# Shaping a nanobody interface against a RelE/ParE family toxin

The target was a bacterial toxin of the RelE/ParE family, part of a type II toxin-antitoxin system. Its site was largely helical, with hydrophobic side chains flanked by charged ones.

Target sequence: MTRPILRPRAEDDLVERTRYYRAEGGSDLGERFFNTAIGALDAIGRMPGAGSPRVGEMCGIDGLRVRRVPDFPCGWFYFVAGDRVDVVRLLDDAQDIAAILADIEQP

Starting nanobody, numbered sequentially along the chain: EVQLVESGGGLVQPGRSLTLSCAASGFLSEFFILGWYRQAPGKQRELVAAIFQYGTLYADSVKGRFTISRDNAKNSIYLQMNSLRPEDTALYYCAAYSSSGSTLAYWGQGTQVTVSS

Predicted starting complex, target first:
């Protein structure tokens, strides 16, 4: 099992998206998002190589993988670094992902 | 297997305070998120507070009144509940989200908080 480690910005992303869904659809939707996003992190820890490399390939960021949060237009962005998973962001499909990723510190 | 044991619940009058504790049988550093949930009779379980490595998240209904904290040396997390209201009456569960193992989340058995005059 590979341990996912959230960068501070990834934690902030989770909090911000959870608050967003609470505002849009109430506490039930916010909680469903939170729990589903955590489930996706667990899935990353079980199978780190299963995340899509497509966004990293398109943006020229070697090793970047994306695992989507089921039922939500969001994905966890991460690198596999030895025996750890370095989780860098949780981003929504509507964000300018290429611009955001230009500033990511690579491991 | 990780076990979580809550304590500190009880019967209190409105406006009073309680501190809930959750002791873990495993190392807290093996969990990336720790939290408190609550469930009133006939209602869905709801998230009250979560604590991460760098930050916290609170339900709107408890913001400003409740504070989550962790003490890794004591392998425990806490929920300080101030200005308690009758609507805070619920069974409060501790939860820990694993970065390893086959189980996503571990839950305690819960500790009852009853707020009534």
């Amino acid at each position: 099992m590979t341990r996912p480690i959230l960068r501070p910005r990834a934690e902030d992303d989770l909090v911000e998206r959870t608050r967003y869904y609470r505002a849009e659809g109430g506490s039930d939707l916010g909680e469903r998002f939170f729990n589903t996003a955590i489930g996706a992190l667990d899935a990353i820890g079980r199978m780190p190589g299963a995340g899509s490399p497509r966004v990293g390939e398109m943006c020229g960021i070697d090793g970047l993988r994306v695992r989507r949060v089921p039922d939500f237009p969001c994905g966890w962005f991460y690198f596999v670094a030895g025996d750890r998973v370095d989780v860098v962001r949780l981003l929504d499909d509507a964000q300018d992902i290429a611009a955001i990723l230009a500033d990511i510190e690579q491991p | 297997e990780v076990q979580l044991v809550e304590s500190g619940g009880g019967l209190v009058q409105p406006g009073r305070s309680l501190t809930l504790s959750c002791a873990a049988s495993g190392f807290l550093s093996e969990f990336f998120i720790l939290g408190w949930y609550r469930q009133a009779p006939g209602k869905q379980r709801e998230l009250v507070a979560a604590i991460f490595q760098y930050g916290t998240l609170y339900a709107d209904s408890v913001k400003g009144r409740f504070t989550i904290s962790r003490d890794n040396a004591k392998n425990s997390i806490y929920l300080q509940m101030n200005s308690l209201r009758p609507e805070d009456t619920a069974l409060y569960y501790c939860a820990a989200y694993s970065s390893s193992g086959s189980t996503l989340a571990y839950w305690g058995q819960g500790t009852q908080v009853t707020v009534s005059s």

All structures and binding effects came from computer models and their evaluation, not from measurement.

Initially, binder F32, I33 and Y97 gathered around target I38, while binder F52 and L57 covered target V15 and F34. Binder residues 53–55, in CDR2, formed backbone hydrogen bonds with target E11. Each step mutated the current lead, the best nanobody so far, and was compared with it.

## Step 1: I33V + G55H + Y97V

I33V + G55H + Y97V underperformed the starting design in silico. Binder I33 and Y97 had rested against target I38, and binder G55 had hydrogen-bonded to target E11. The variant could not be placed reliably; smaller valines may have covered I38 poorly, or histidine may have crowded CDR2.

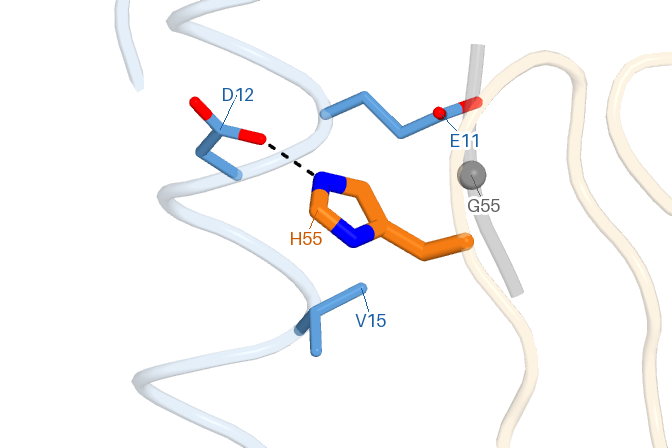
G55H is shown with the old residue gray, the new one orange and target E11, D12 and V15 blue. Each close-up shows one of several predicted models, with close polar atoms joined by dashes; only those that persist from model to model count as bonds in the text.

## Step 2: S100G

S100G was expected to enhance affinity and became the current lead. In CDR3, serine had grazed target M1; glycine also brushed target D42, G45 and R46. Such faint contacts explained little, though added flexibility may have helped the loop settle.

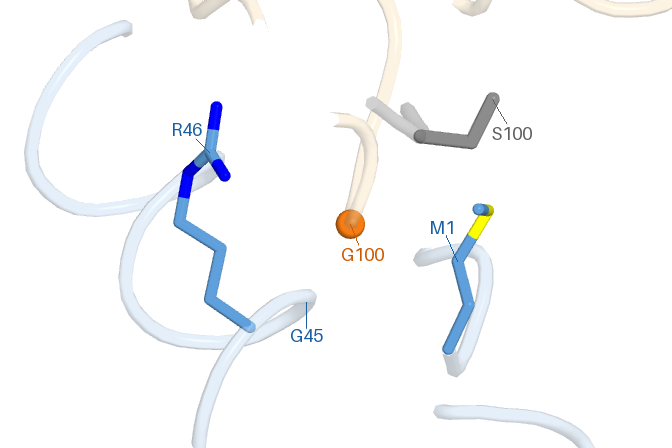
S100G appears beside target M1, G45 and R46.

## Step 3: L57D

L57D underperformed badly in silico. The CDR2 leucine had covered target V15, T18 and F34, and no trustworthy pose emerged with aspartate. Placing a charge against this mostly nonpolar patch was probably costly in these surroundings.

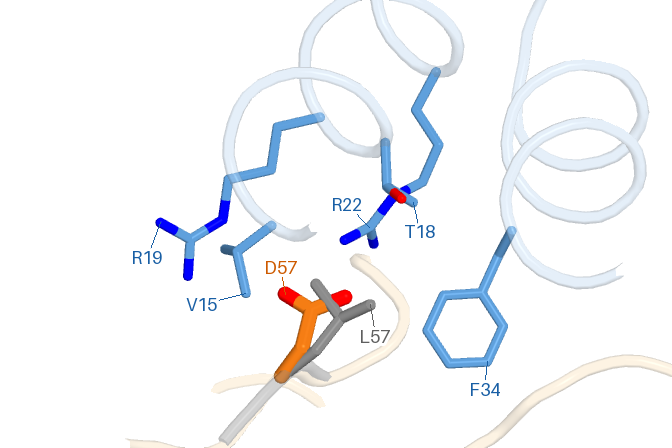
L57D is laid onto the earlier pose, near target V15, T18, R19 and F34.

## Step 4: I33W + S99D

I33W + S99D was expected to reduce affinity sharply. Binder I33 had contacted target I38, and binder S99 target R3. Aspartate might seem suited to that arginine, but the modelled complex was too uncertain to show any pairing.

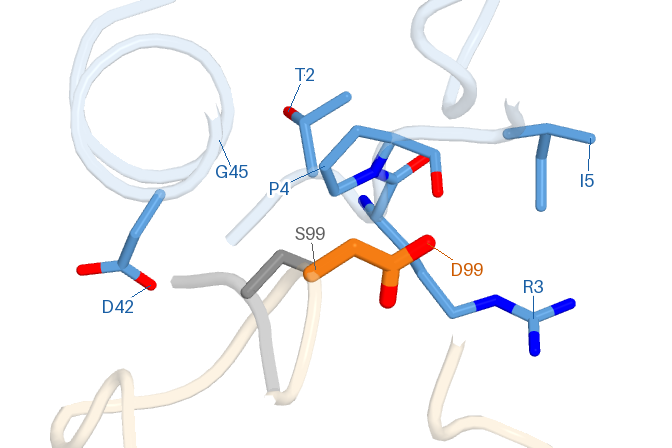
S99D is shown with target R3, P4 and D42.

## Step 5: I33W

Alone, I33W also underperformed severely in silico, leaving no dependable pose. The bulky indole may not have fitted where the CDR1 isoleucine met target I38, at least with its binder neighbours unchanged.

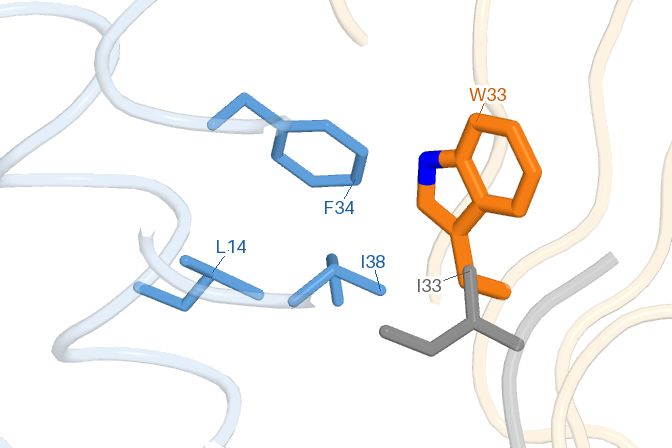
I33W appears with target L14, F34 and I38.

## Step 6: F52L

For F52L, reduced affinity was expected. The CDR2 phenylalanine had spanned target E11, L14, V15 and F34, whereas leucine reached only E11 and F34. Hydrophobicity without sufficient reach was apparently not enough.

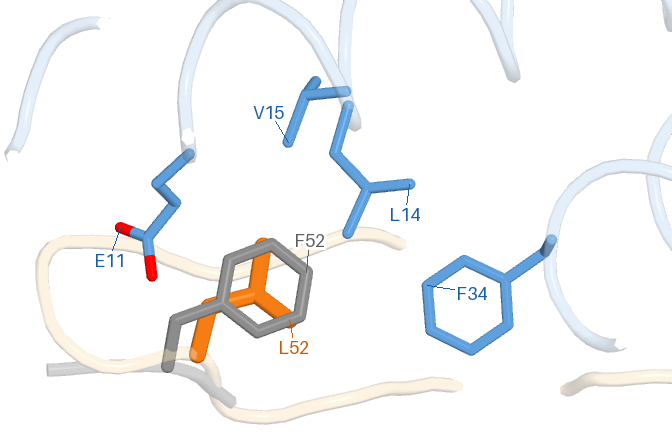
F52L sits among target E11, L14, V15 and F34.

## Step 7: Y54R + G101W + S102Q

Y54R + G101W + S102Q underperformed by a wide margin in silico. Binder Y54 had lain against target R7, P8 and E11, while binder G101 and S102 skimmed target R46. With no credible new pose, repulsion from R7 and crowding in CDR3 both remained possible causes.

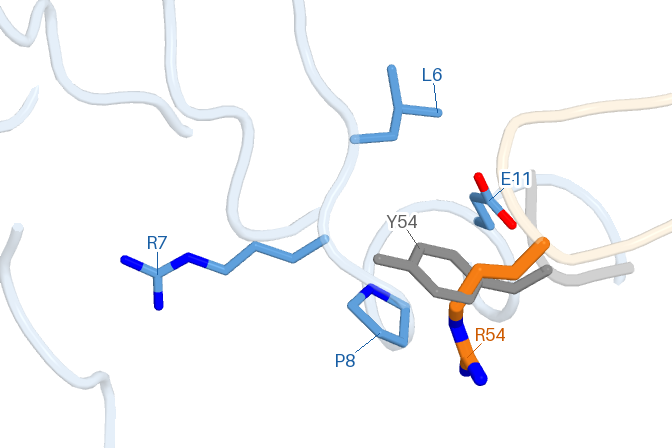
Y54R is shown near target L6, R7, P8 and E11.

## Step 8: Y54H

Y54H was expected to reduce affinity. The smaller ring kept contact with target P8 but lost the packing against target R7 and E11, and the backbone hydrogen bond to E11 disappeared. This plausibly loosened CDR2.

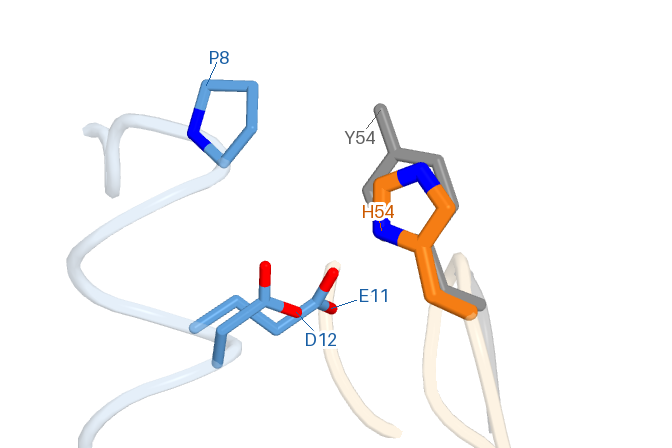
Y54H appears with target P8, E11 and D12, the old binder laid onto the new pose.

## Step 9: G55A + Y97K + L104I

In silico, G55A + Y97K + L104I underperformed. Binder A55 kept the backbone bond to target E11, binder K97 retained target I38 and added a salt bridge to target D42, and binder I33 gained target F34. However, binder position 104 lost D42, and binder Y37 lost its hydrogen bond to target N35. The losses may have outweighed the gains.

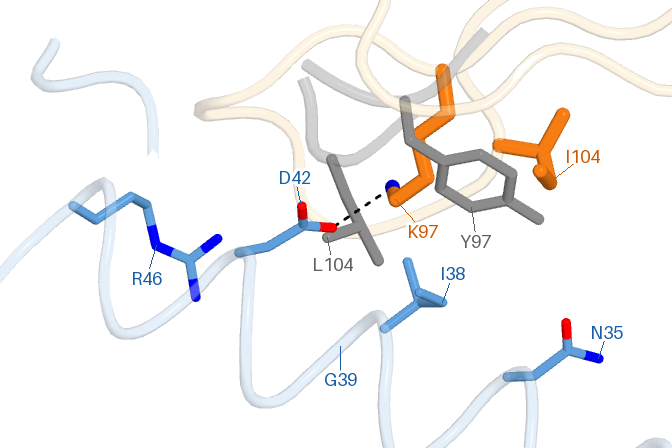
Y97K + L104I is shown with target N35, I38 and D42.

## Step 10: T56K

T56K left expected affinity essentially unchanged and was not kept. Threonine had lightly touched target V15 and R19, and lysine only grazed V15, suggesting a peripheral CDR2 position.

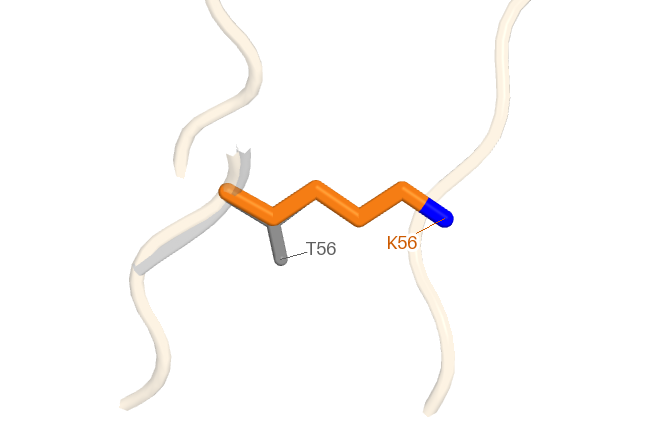
T56K is shown with no target residue close enough to draw.

## Step 11: Y54H + S99D

A large reduction in affinity was expected from Y54H + S99D. Binder Y54 had engaged target R7, P8 and E11, and binder S99 target R3; the variant's placement was unresolved. Since Y54H alone had cost less, aspartate probably added to the penalty.

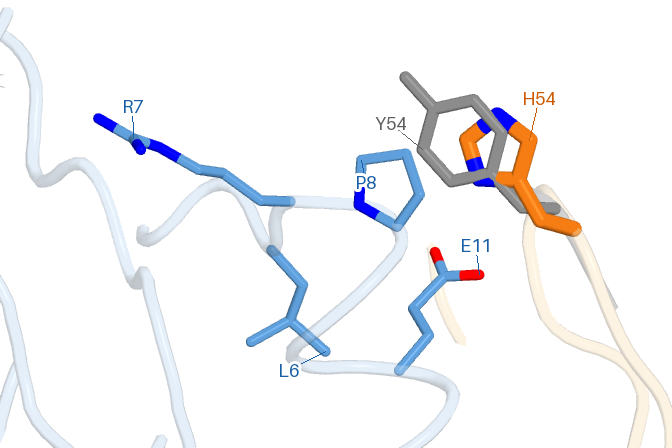
Y54H appears beside target L6, R7, P8 and E11.

## Step 12: I33W + F52M + L57D

I33W + F52M + L57D outperformed the current lead in silico and replaced it. Binder W33 lay against target L14 and F34 instead of I38. Binder M52 retained target E11 and V15 but gave up L14 and F34, while binder D57 kept V15 and formed a salt bridge with target R19.

Elsewhere, binder Y97 gained target F34 and a hydrogen bond to target N35, and binder S99 gained target L41. Framework Y37 and L47 lost their hydrogen bonds to the target, and L47 left F34.

I33W and L57D had each fared very poorly alone. Flexible methionine may have made room for tryptophan, which then covered F34 in place of binder L57, though no variant tested F52M alone.

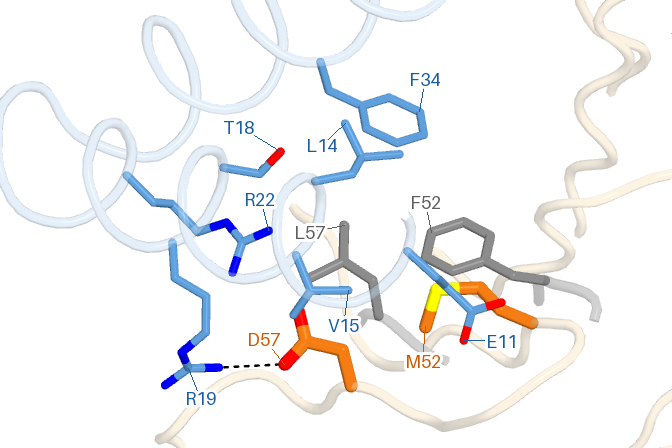
L57D + F52M is shown with target E11, L14, V15, R19 and F34.

## Step 13: G101I

G101I was expected to reduce affinity greatly. The CDR3 glycine had made a backbone hydrogen bond to target R46, and isoleucine yielded no convincing arrangement. A branched side chain may have prevented the loop shape behind that bond.

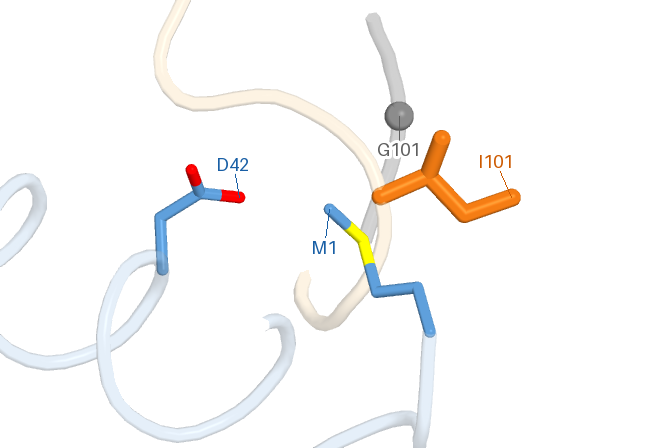
G101I appears near target M1 and D42.

## Step 14: Y54H

Y54H underperformed in silico on this lead too. The pose shifted, and histidine merely brushed target R19, leaving target R7, P8 and E11. Binder F32 moved from target I38 and L41 to E11 and L14, and binder W33 from target L14 to T18. Tyrosine had apparently helped hold the orientation.

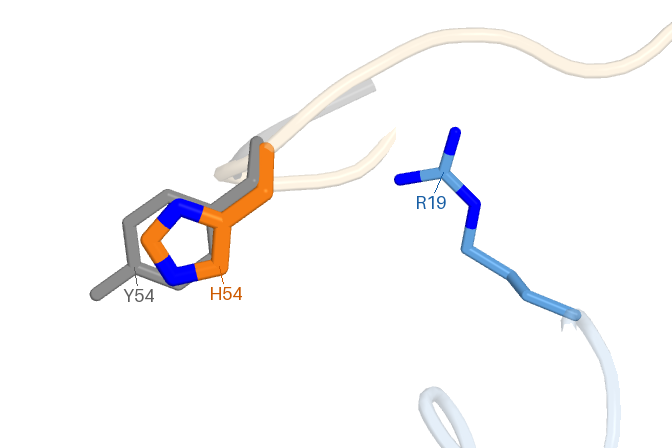
Y54H is shown with target R19, the old binder laid onto the new pose.

## Step 15: F32I + S99D

F32I + S99D was expected to enhance affinity, and both mutations were carried forward. In CDR1, position 32 kept target L41 and exchanged target I38 for L6. Binder position 99 left target P4 and L41 and only grazed target R3, while binder S98 gained a hydrogen bond to target D42. Repacking or the new bond may have helped, but neither mutation could be credited separately.

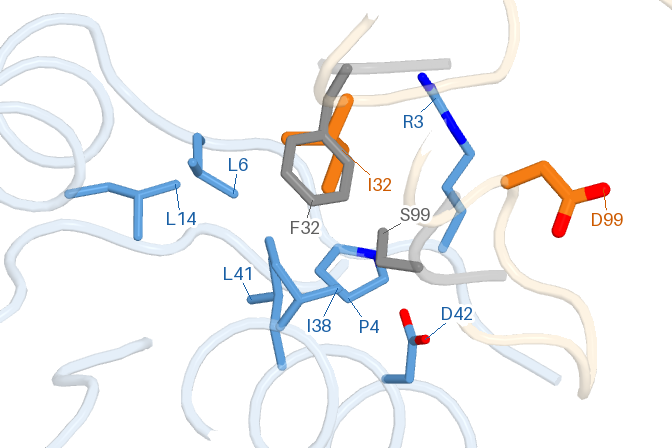
F32I + S99D appears with target R3, P4, L6, I38, L41 and D42.

## Step 16: Y97R

Y97R underperformed heavily in silico. The CDR3 tyrosine had covered target F34 and I38 and hydrogen-bonded to target N35; arginine gave no reliable pose. A charged chain probably substituted poorly for a ring on this nonpolar surface.

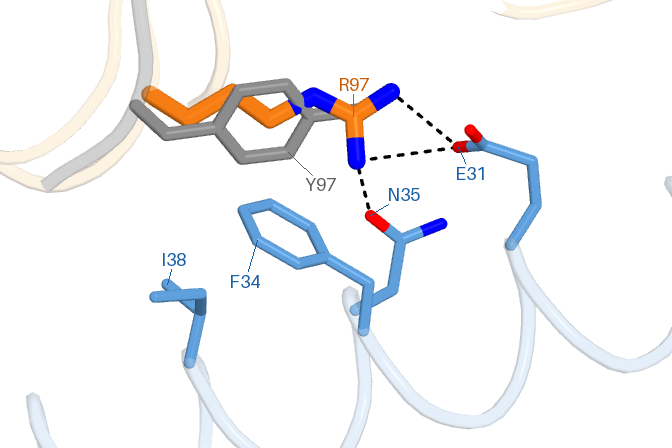
Y97R is shown beside target E31, F34, N35 and I38.

## Step 17: L28I + E30R + Y54H

L28I + E30R + Y54H outperformed in silico and became the current lead. Binder position 28 had no stable contact before or after, and position 30 lost its salt bridge to target R3. Binder H54 gave up target R7 but kept target P8 and E11, adding a hydrogen bond to E11 alongside the backbone one. Binder W33 gained target V15. The new bond may have helped, but the contacts did not reveal why histidine fitted in this background.

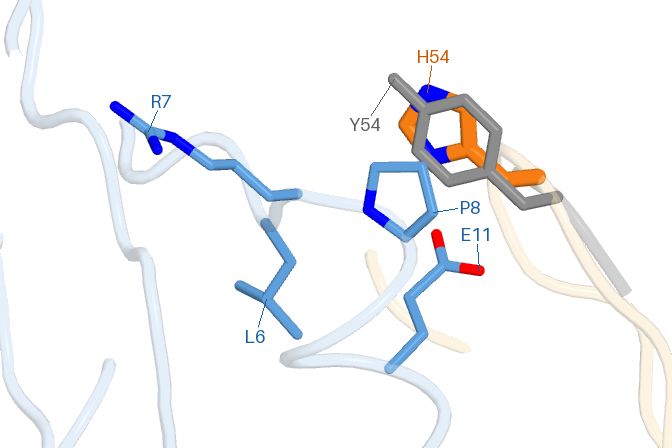
Y54H sits near target L6, R7, P8 and E11.

## What this target wants from a binder

The best design came from step 17 and far outperformed the start in silico. It carried L28I + E30R + F32I + I33W + F52M + Y54H + L57D + S99D + S100G.

Final sequence: EVQLVESGGGLVQPGRSLTLSCAASGFISRFIWLGWYRQAPGKQRELVAAIMQHGTDYADSVKGRFTISRDNAKNSIYLQMNSLRPEDTALYYCAAYSDGGSTLAYWGQGTQVTVSS

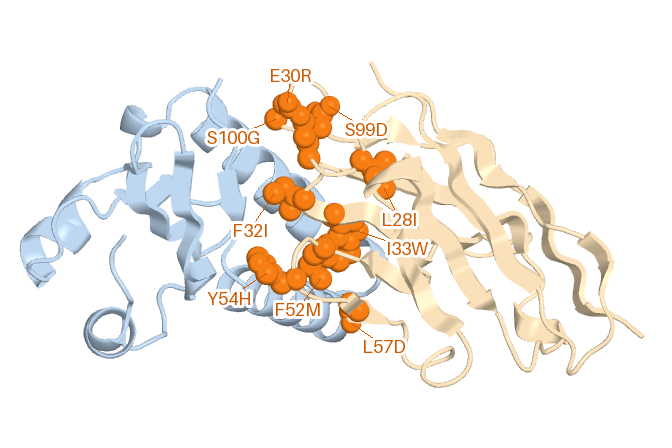
The final complex shows the target pale blue, the binder pale orange and the changed side chains as orange spheres.

The predictions favored a hydrophobic centre: binder I32 on target L6 and L41, aromatic W33 on target L14, V15 and F34, flexible M52 on target E11 and V15, and aromatic Y97 on target F34 and I38. Around it they favored polar partners, with binder residues 53–55 bonding to target E11, acidic binder D57 and D60 pairing with target R19, and binder S98 bonding to target D42. A ring suited binder position 54, and glycine suited 100 and 101.

They disfavored replacing binder Y97, adding bulk at 101, and shortening 52 to leucine alone. Binder W33, H54, D57 and D99 were favored only in particular combinations, so the predictions argued against introducing them without their accompanying mutations.